Refining a minibinder against the exodeoxyribonuclease 7 small subunit

The target is the exodeoxyribonuclease 7 small subunit from Methylacidiphilum, possibly just one domain of it: MSQIDKQSGGEKEMRFEEAFKKLQEIVNSLESGQMPLEDLLQKYEEGRRLLKICDEKLNEAEQRIIVLSAKQDNGGGAKEN

The starting binder has 82 residues: SPSSSSSASAALRRLLRLARRFLAGEFSRLSPADEEEFRRIPEEVEDSDAPEELKEAVREVASAKDPRARGEGLAKVLEALR

A model of the two together, with the target as the first chain:
């Protein structure tokens, strides 16, 4: 079958909801548990990656809104010709 | 007028920037003013031509009582904006 990593296309497959849930689990672990330094470092690195994914998704959505808003403003006011 | 669409766009941008601050503060940095803004933004979206699905998602973010519920609502906002 086509199970050969078509589903593991990297960060483009992970949705905001999944990344956020995993990030929240990491934060909870860091607040409530004692853990060996090795585990702490690994969770910190994973948390940074998940945070970047979440932030990137939010930024992409804002960028689309900015572009749409700029086109509306230019069409309404700055039409000279 | 594009005022309805422009108003929703401004409100959604504020929501997304507020959400990024929420993330940067590790879920615990929202001031009472930021919490109030999460509640006020949906009114601007409700008054717009936004799809009902987006309005529901924005309302879910506004009524969230904990970070998990807020994140689930944000995920729905992003899905509706695709």
């Amino acid at each position: 079958m086509s199970q050969i990593d078509k589903q593991s296309g990297g960060e483009k497959e992970m949705r905001f909801e999944e990344a956020f849930k995993k990030l929240q689990e990491i934060v909870n672990s860091l607040e409530s548990g004692q853990m060996p330094l090795e585990d702490l470092l690994q969770k910190y690195e994973e948390g940074r990656r998940l945070l970047k994914i979440c932030d990137e998704k939010l930024n992409e959505a804002e960028q689309r809104i900015i572009v749409l808003s700029a086109k509306q403003d230019n069409g309404g006011g700055a039409k000279e010709n | 007028s594009p005022s309805s669409s422009s108003s929703a766009s401004a409100a959604l941008r504020r929501l997304l920037r507020l959400a990024r601050r929420f993330l940067a503060g590790e879920f615990s940095r929202l001031s009472p003013a930021d919490e109030e803004e999460f509640r006020r933004i949906p009114e601007e979206v409700e008054d717009s031509d936004a799809p009902e699905e987006l309005k529901e998602a924005v309302r879910e973010v506004a009524s969230a009582k904990d970070p998990r519920a807020r994140g689930e609502g944000l995920a729905k906002v992003l899905e509706a904006l695709r």

The site is almost entirely helical. On the target it takes in Arg15, Phe16, Glu17, Phe20 and Leu23, plus a stretch from Leu51 to Gln72 where nonpolar residues such as Leu58, Ala61, Ile65 and Leu68 are interspersed with polar ones such as Asp55, Asn59 and Glu62. Every structure and every change in binding described here comes from computation, not measurement. Each step modifies the best design so far, initially the starting binder, which the model cannot place on the target with confidence.

1. L16Y, in the binder's first helix, makes it less likely to bind, by the model. Tyrosine swaps a branched aliphatic side chain for a larger ring with a polar hydroxyl. Neither version has a dependable pose, so there are no contacts to explain the decline, and Leu16 stays.

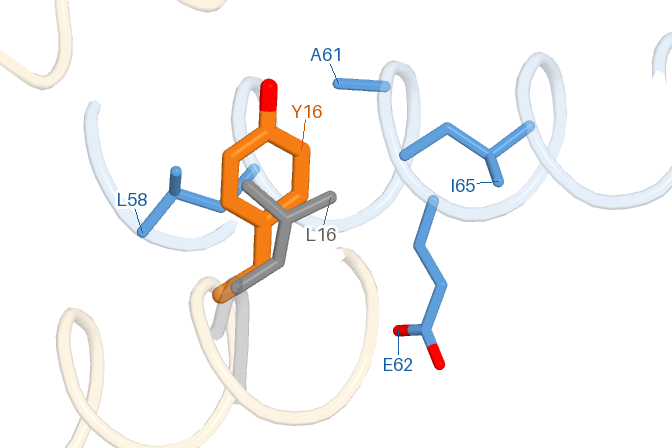
L16Y near target Leu58, Ala61, Glu62 and Ile65, with the old binder laid onto the new pose; in the close-ups the old side chain is gray, the new one orange and the target's residues blue. Each close-up shows one of several predicted models, with close polar atoms joined by dashes; only those that persist from model to model count as bonds in the text.

2. R20S and F22V together lower the modelled likelihood of binding. The first helix gives up a long, positively charged side chain and an aromatic ring for two small residues. The placement is still uncertain and the replacements come as a pair, so I can't say which loss matters. Both are discarded.

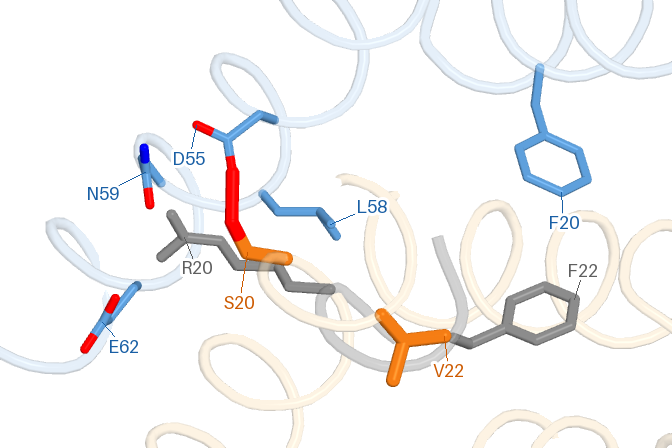
R20S and F22V, with target Phe20, Asp55, Leu58, Asn59 and Glu62.

3. With F22W, the model rates the binder as more likely to bind. A credible pose now emerges, in which binder Trp22 rests against target Phe20. Tryptophan offers a broader ring surface than phenylalanine, which plausibly helps it cover an aromatic residue on the target and settle the first helix in place. This becomes the best design so far.

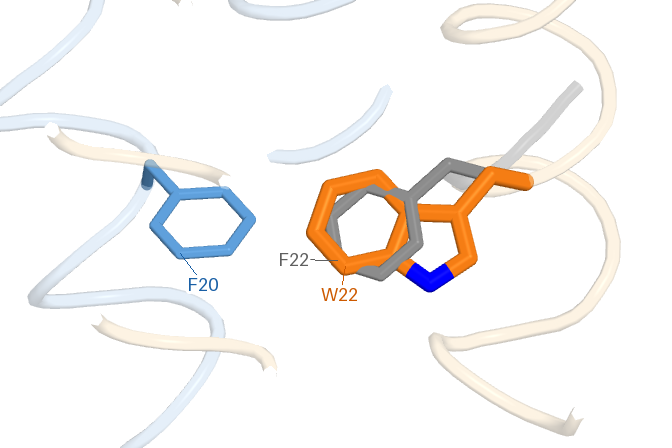
F22W beside target Phe20.

4. L16V plus L81R leaves the design far less likely to bind, by the model. Binder Leu16 had been lying against target Ala61 and Glu62, while Leu81, in the fourth helix, only grazed Ala61, Arg64 and Ile65. Afterward there is no reliable pose. Valine has less reach and is a poorer helix former, and an arginine at 81 would bring positive charge close to target Arg64. Either could be responsible, and both leucines are retained.

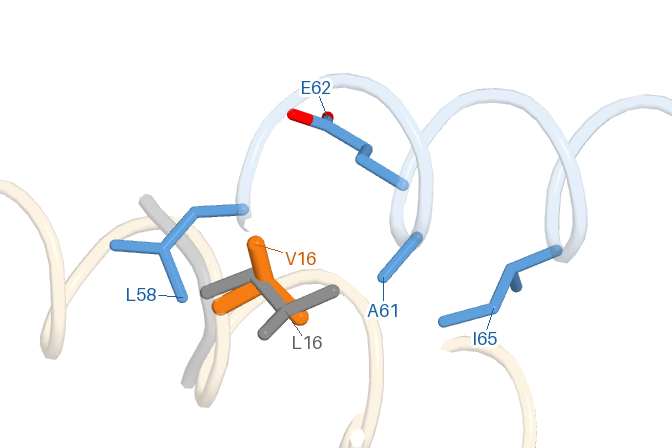
L16V, with target Leu58, Ala61, Glu62 and Ile65.

5. L78F is less likely to bind, according to the model. From the binder's fourth helix, Leu78 fits against target Phe16, Lys57 and Leu58, and with phenylalanine there the model loses confidence in the placement. Both side chains are hydrophobic, so the likely problem is shape: a rigid, flat ring may not fit where leucine does. Leu78 stays.

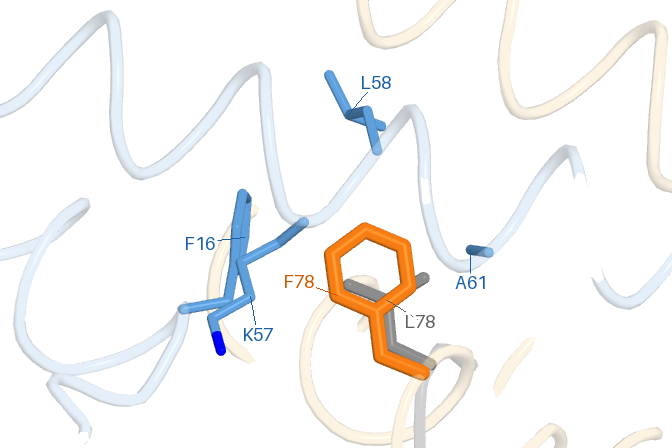
L78F among target Phe16, Lys57, Leu58 and Ala61.

6. Combining L16A with L23F makes binding far less likely in the model. Before the change, binder Leu16 meets target Ala61 and Glu62, and binder Leu23 meets Phe20, Cys54 and Leu58. The variant has no trustworthy pose. Alanine may leave a gap at one point on the first helix, while phenylalanine may crowd it two turns along. The two effects can't be separated, and neither replacement is kept.

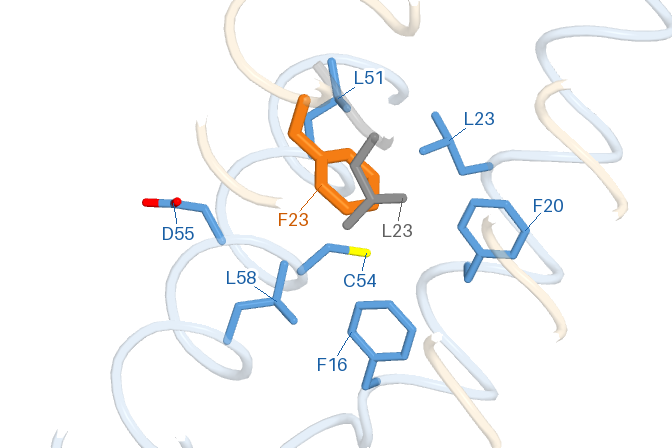
L23F, with target Phe16, Phe20, Leu23, Leu51, Cys54, Asp55 and Leu58.

7. R17Q with F27Q is about as likely to bind as the best design so far, by the model. Binder Arg17 had a salt bridge to target Glu62, and glutamine still hydrogen-bonds to that residue and lies against it. In the loop after the first helix, binder Phe27 had covered target Phe20, Leu23 and Gln24, whereas Gln27 finds no lasting partner. Binder Arg13 also loses touch with target Ile65. The contacts don't explain why these losses cost so little, and the pair is not adopted.

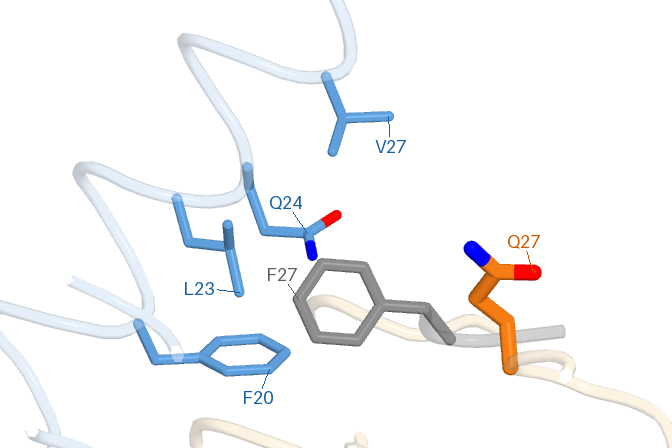
F27Q near target Phe20, Leu23, Gln24 and Val27.

8. A19V sharply reduces the predicted likelihood of binding. Binder Ala19, in the first helix, just brushes target Leu58, and the valine version cannot be placed with confidence. A light contact can look like room to grow, but my reading is that the helices already sit too close for two extra methyl groups. Valine's lower helix propensity may contribute as well. Ala19 stays.

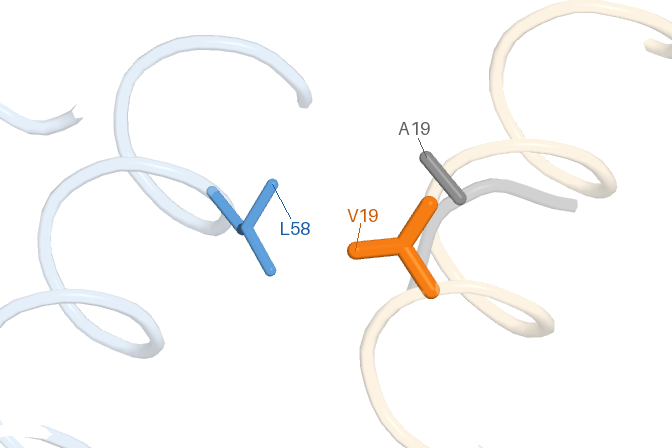
A19V opposite target Leu58.

9. S3P, in the binder's N-terminal tail, makes it more likely to bind, by the model. Neither the serine nor the proline holds a contact with the target at this stage, but neighboring binder Pro2 now settles against target Leu68. Proline restricts the backbone, so it may help by steering a flexible, serine-rich tail toward that nonpolar side chain. Pro3 joins Trp22 in the best design so far.

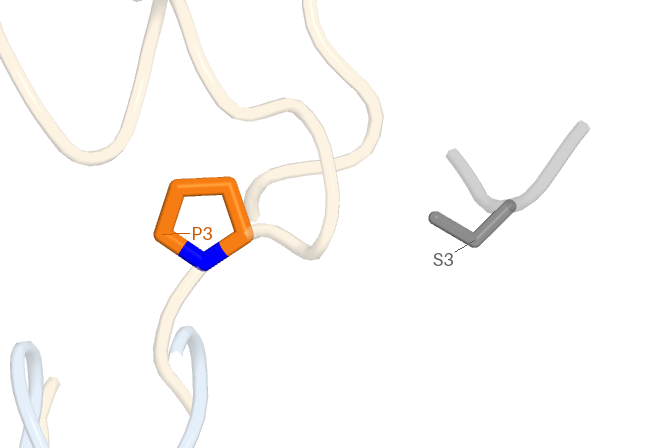
S3P, with the old binder laid onto the new pose and no target residue close enough to be drawn.

10. P67A leaves the modelled likelihood of binding essentially unchanged. In the binder's fourth helix, proline and alanine both make only glancing contact with target Phe20 and Gln24. That suggests an edge position where the proline ring adds little to the interface. The design keeps Pro67.

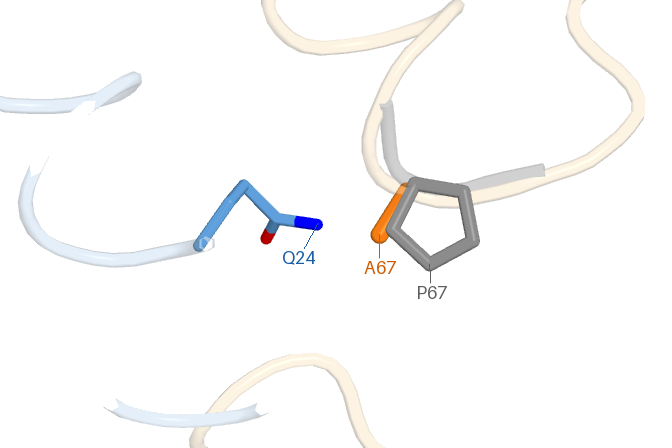
P67A near target Gln24.

11. By the model, L23V is more likely to bind. At this point binder Leu23 contacts target Leu51, Cys54 and Leu58. Valine keeps the first two and lets go of Leu58, while binder Ala19 now sits firmly against Leu58 and binder Glu26 comes to rest on Leu51. The shorter side chain probably lets this end of the first helix seat more closely, so its neighbors gain what it gives up. That would fit the result with phenylalanine in step 6, although that step had a second replacement. Val23 is carried forward.

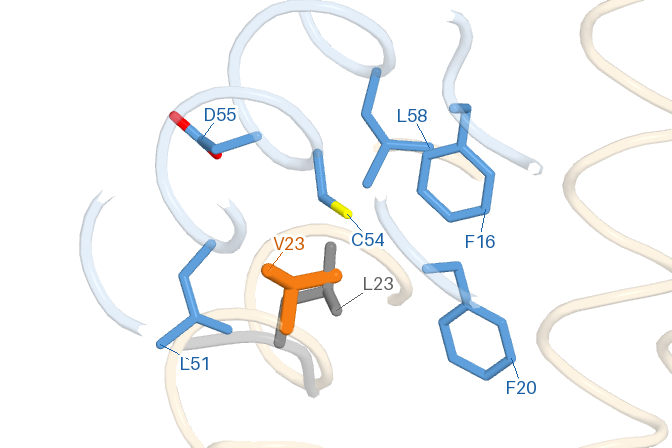
L23V, with target Phe16, Phe20, Leu51, Cys54, Asp55 and Leu58.

12. F27A and S48T give a design that the model finds far less likely to bind. Binder Phe27 spans target Phe20, Leu23 and Leu51, but alanine reaches only Phe20. Binder position 48 is in a loop and has no lasting target contact as either serine or threonine. Lost hydrophobic coverage is the natural suspect, though this pair doesn't isolate it. Glutamine at 27 was tolerated in step 7, so the ring may matter more now that it reaches Leu51. Both replacements are dropped.

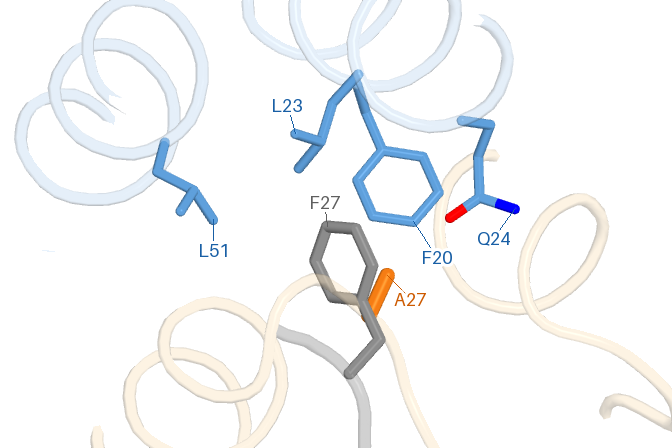
F27A, with target Phe20, Leu23, Gln24 and Leu51.

13. S4L, together with S48T again, is more likely to bind, by the model. Binder Ser4 had no stable contact, whereas Leu4 nestles against target Ile65 and Leu68 and forms a backbone-to-backbone hydrogen bond with Leu68. More of the tail follows, with binder Ser1 meeting Leu68 and Pro3 meeting Lys71 and Gln72. Thr48 still stays clear of the target. The contacts suggest that leucine anchors the tail on a nonpolar patch, but neither replacement is tested alone. Both enter the best design so far, which also makes S48T a less plausible culprit in step 12.

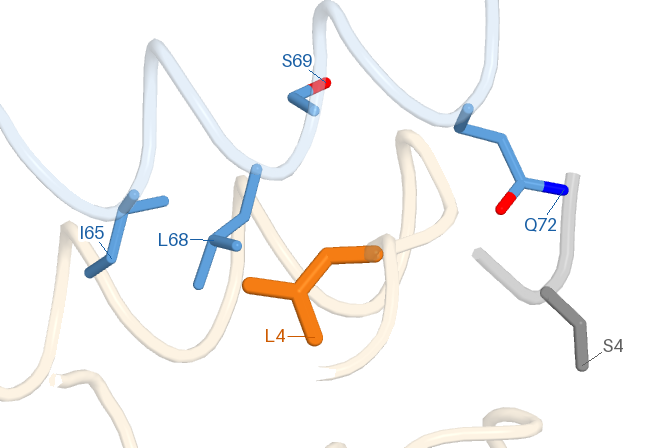
S4L near target Ile65, Leu68, Ser69 and Gln72, with the old binder laid onto the new pose.

14. S28G is neither more nor less likely to bind to any clear degree, by the model. This binder loop position is next to Phe27, but has no persistent target contact with either residue. The added flexibility of glycine seems to make little difference, and Ser28 stays.

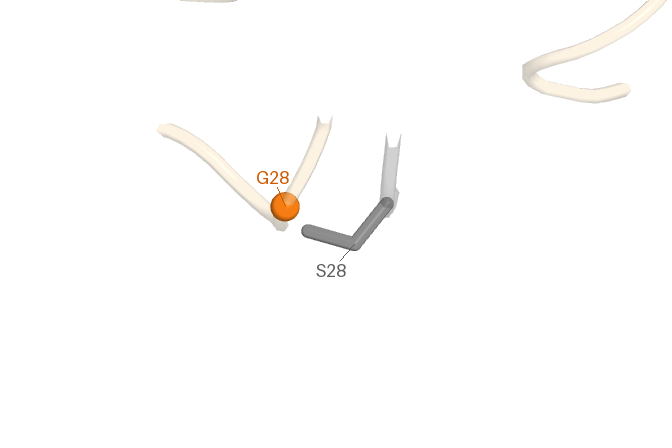
S28G, with no target residue close enough to be drawn.

15. L12K makes the binder far less likely to bind in the model. Binder Leu12, in the first helix, only skims target Ile65, yet with lysine the pose becomes unreliable. So light a contact hardly explains so large a drop. Lysine may put a charge into nonpolar surroundings, or the leucine may help hold the binder's own helices together. Leu12 is retained.

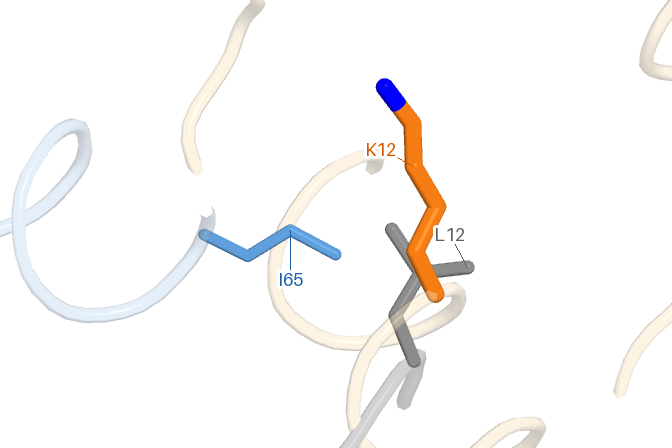
L12K near target Ile65.

16. With A33E and P42A, the predicted likelihood of binding stays about level. Both positions are in the binder's second helix and remain out of steady contact with the target, which probably explains why the added charge and the lost proline matter little. Binder Phe27 picks up a contact with target Cys54, without any clear benefit. The pair is not kept.

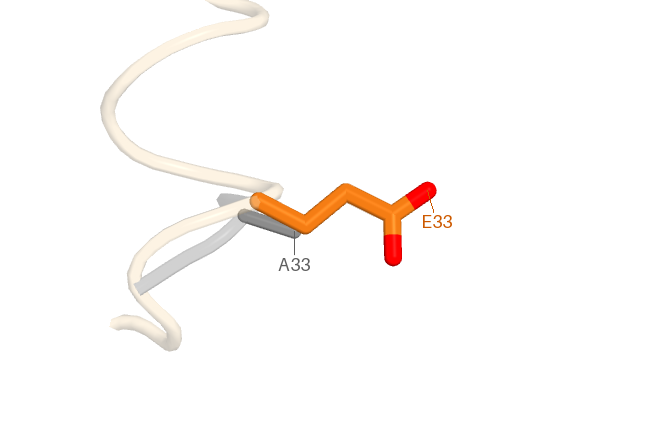
A33E, with no target residue close enough to be drawn.

The best design overall is the one from step 13, carrying S3P, S4L, F22W, L23V and S48T: SPPLSSSASAALRRLLRLARRWVAGEFSRLSPADEEEFRRIPEEVEDTDAPEELKEAVREVASAKDPRARGEGLAKVLEALR

By the model, it is far more likely to bind than the starting binder, and its interface is predicted with confidence.

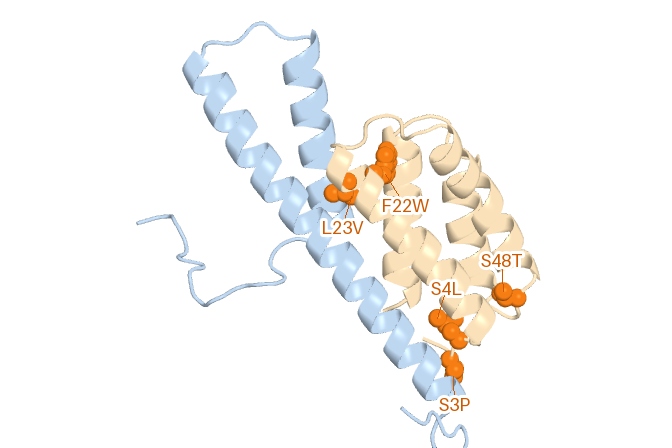
The whole final complex, with the target pale blue, the binder pale orange and the side chains that differ from the start as orange spheres.

For this target, the predictions favor closely fitted hydrophobic side chains along its helices. On the binder's first helix, that means leucine at 16 against target Ala61, Glu62 and Ile65, a small alanine at 19 against Leu58, a broad tryptophan at 22 on Phe20, and a compact valine at 23 by Leu51, Cys54 and Asp55. Binder Phe27 extends the patch over target Phe20, Leu23 and Leu51. From the fourth helix, binder Leu74, Ala75 and Leu78 gather around target Phe16, and Leu81 meets Ile65 while making a backbone hydrogen bond to Arg64.

At the polar edge, binder Arg20 forms salt bridges with target Asp55 and Glu62 and a hydrogen bond with Asn59, so a long, positive side chain appears to suit that spot, though it is never varied alone. In the tail, the predictions favor a stiffening proline at 3 and a nonpolar leucine at 4, lying along the target from Ile65 to Gln72.

What they argue against is extra bulk at binder positions 19 and 78, tyrosine at 16 and lysine at 12. On the weaker evidence of paired replacements, they also disfavor smaller residues at 16, phenylalanine at 23, alanine at 27 and arginine at 81. The replacements tried at binder positions 28, 33, 42 and 67, at or beyond the rim of the interface, make little predicted difference.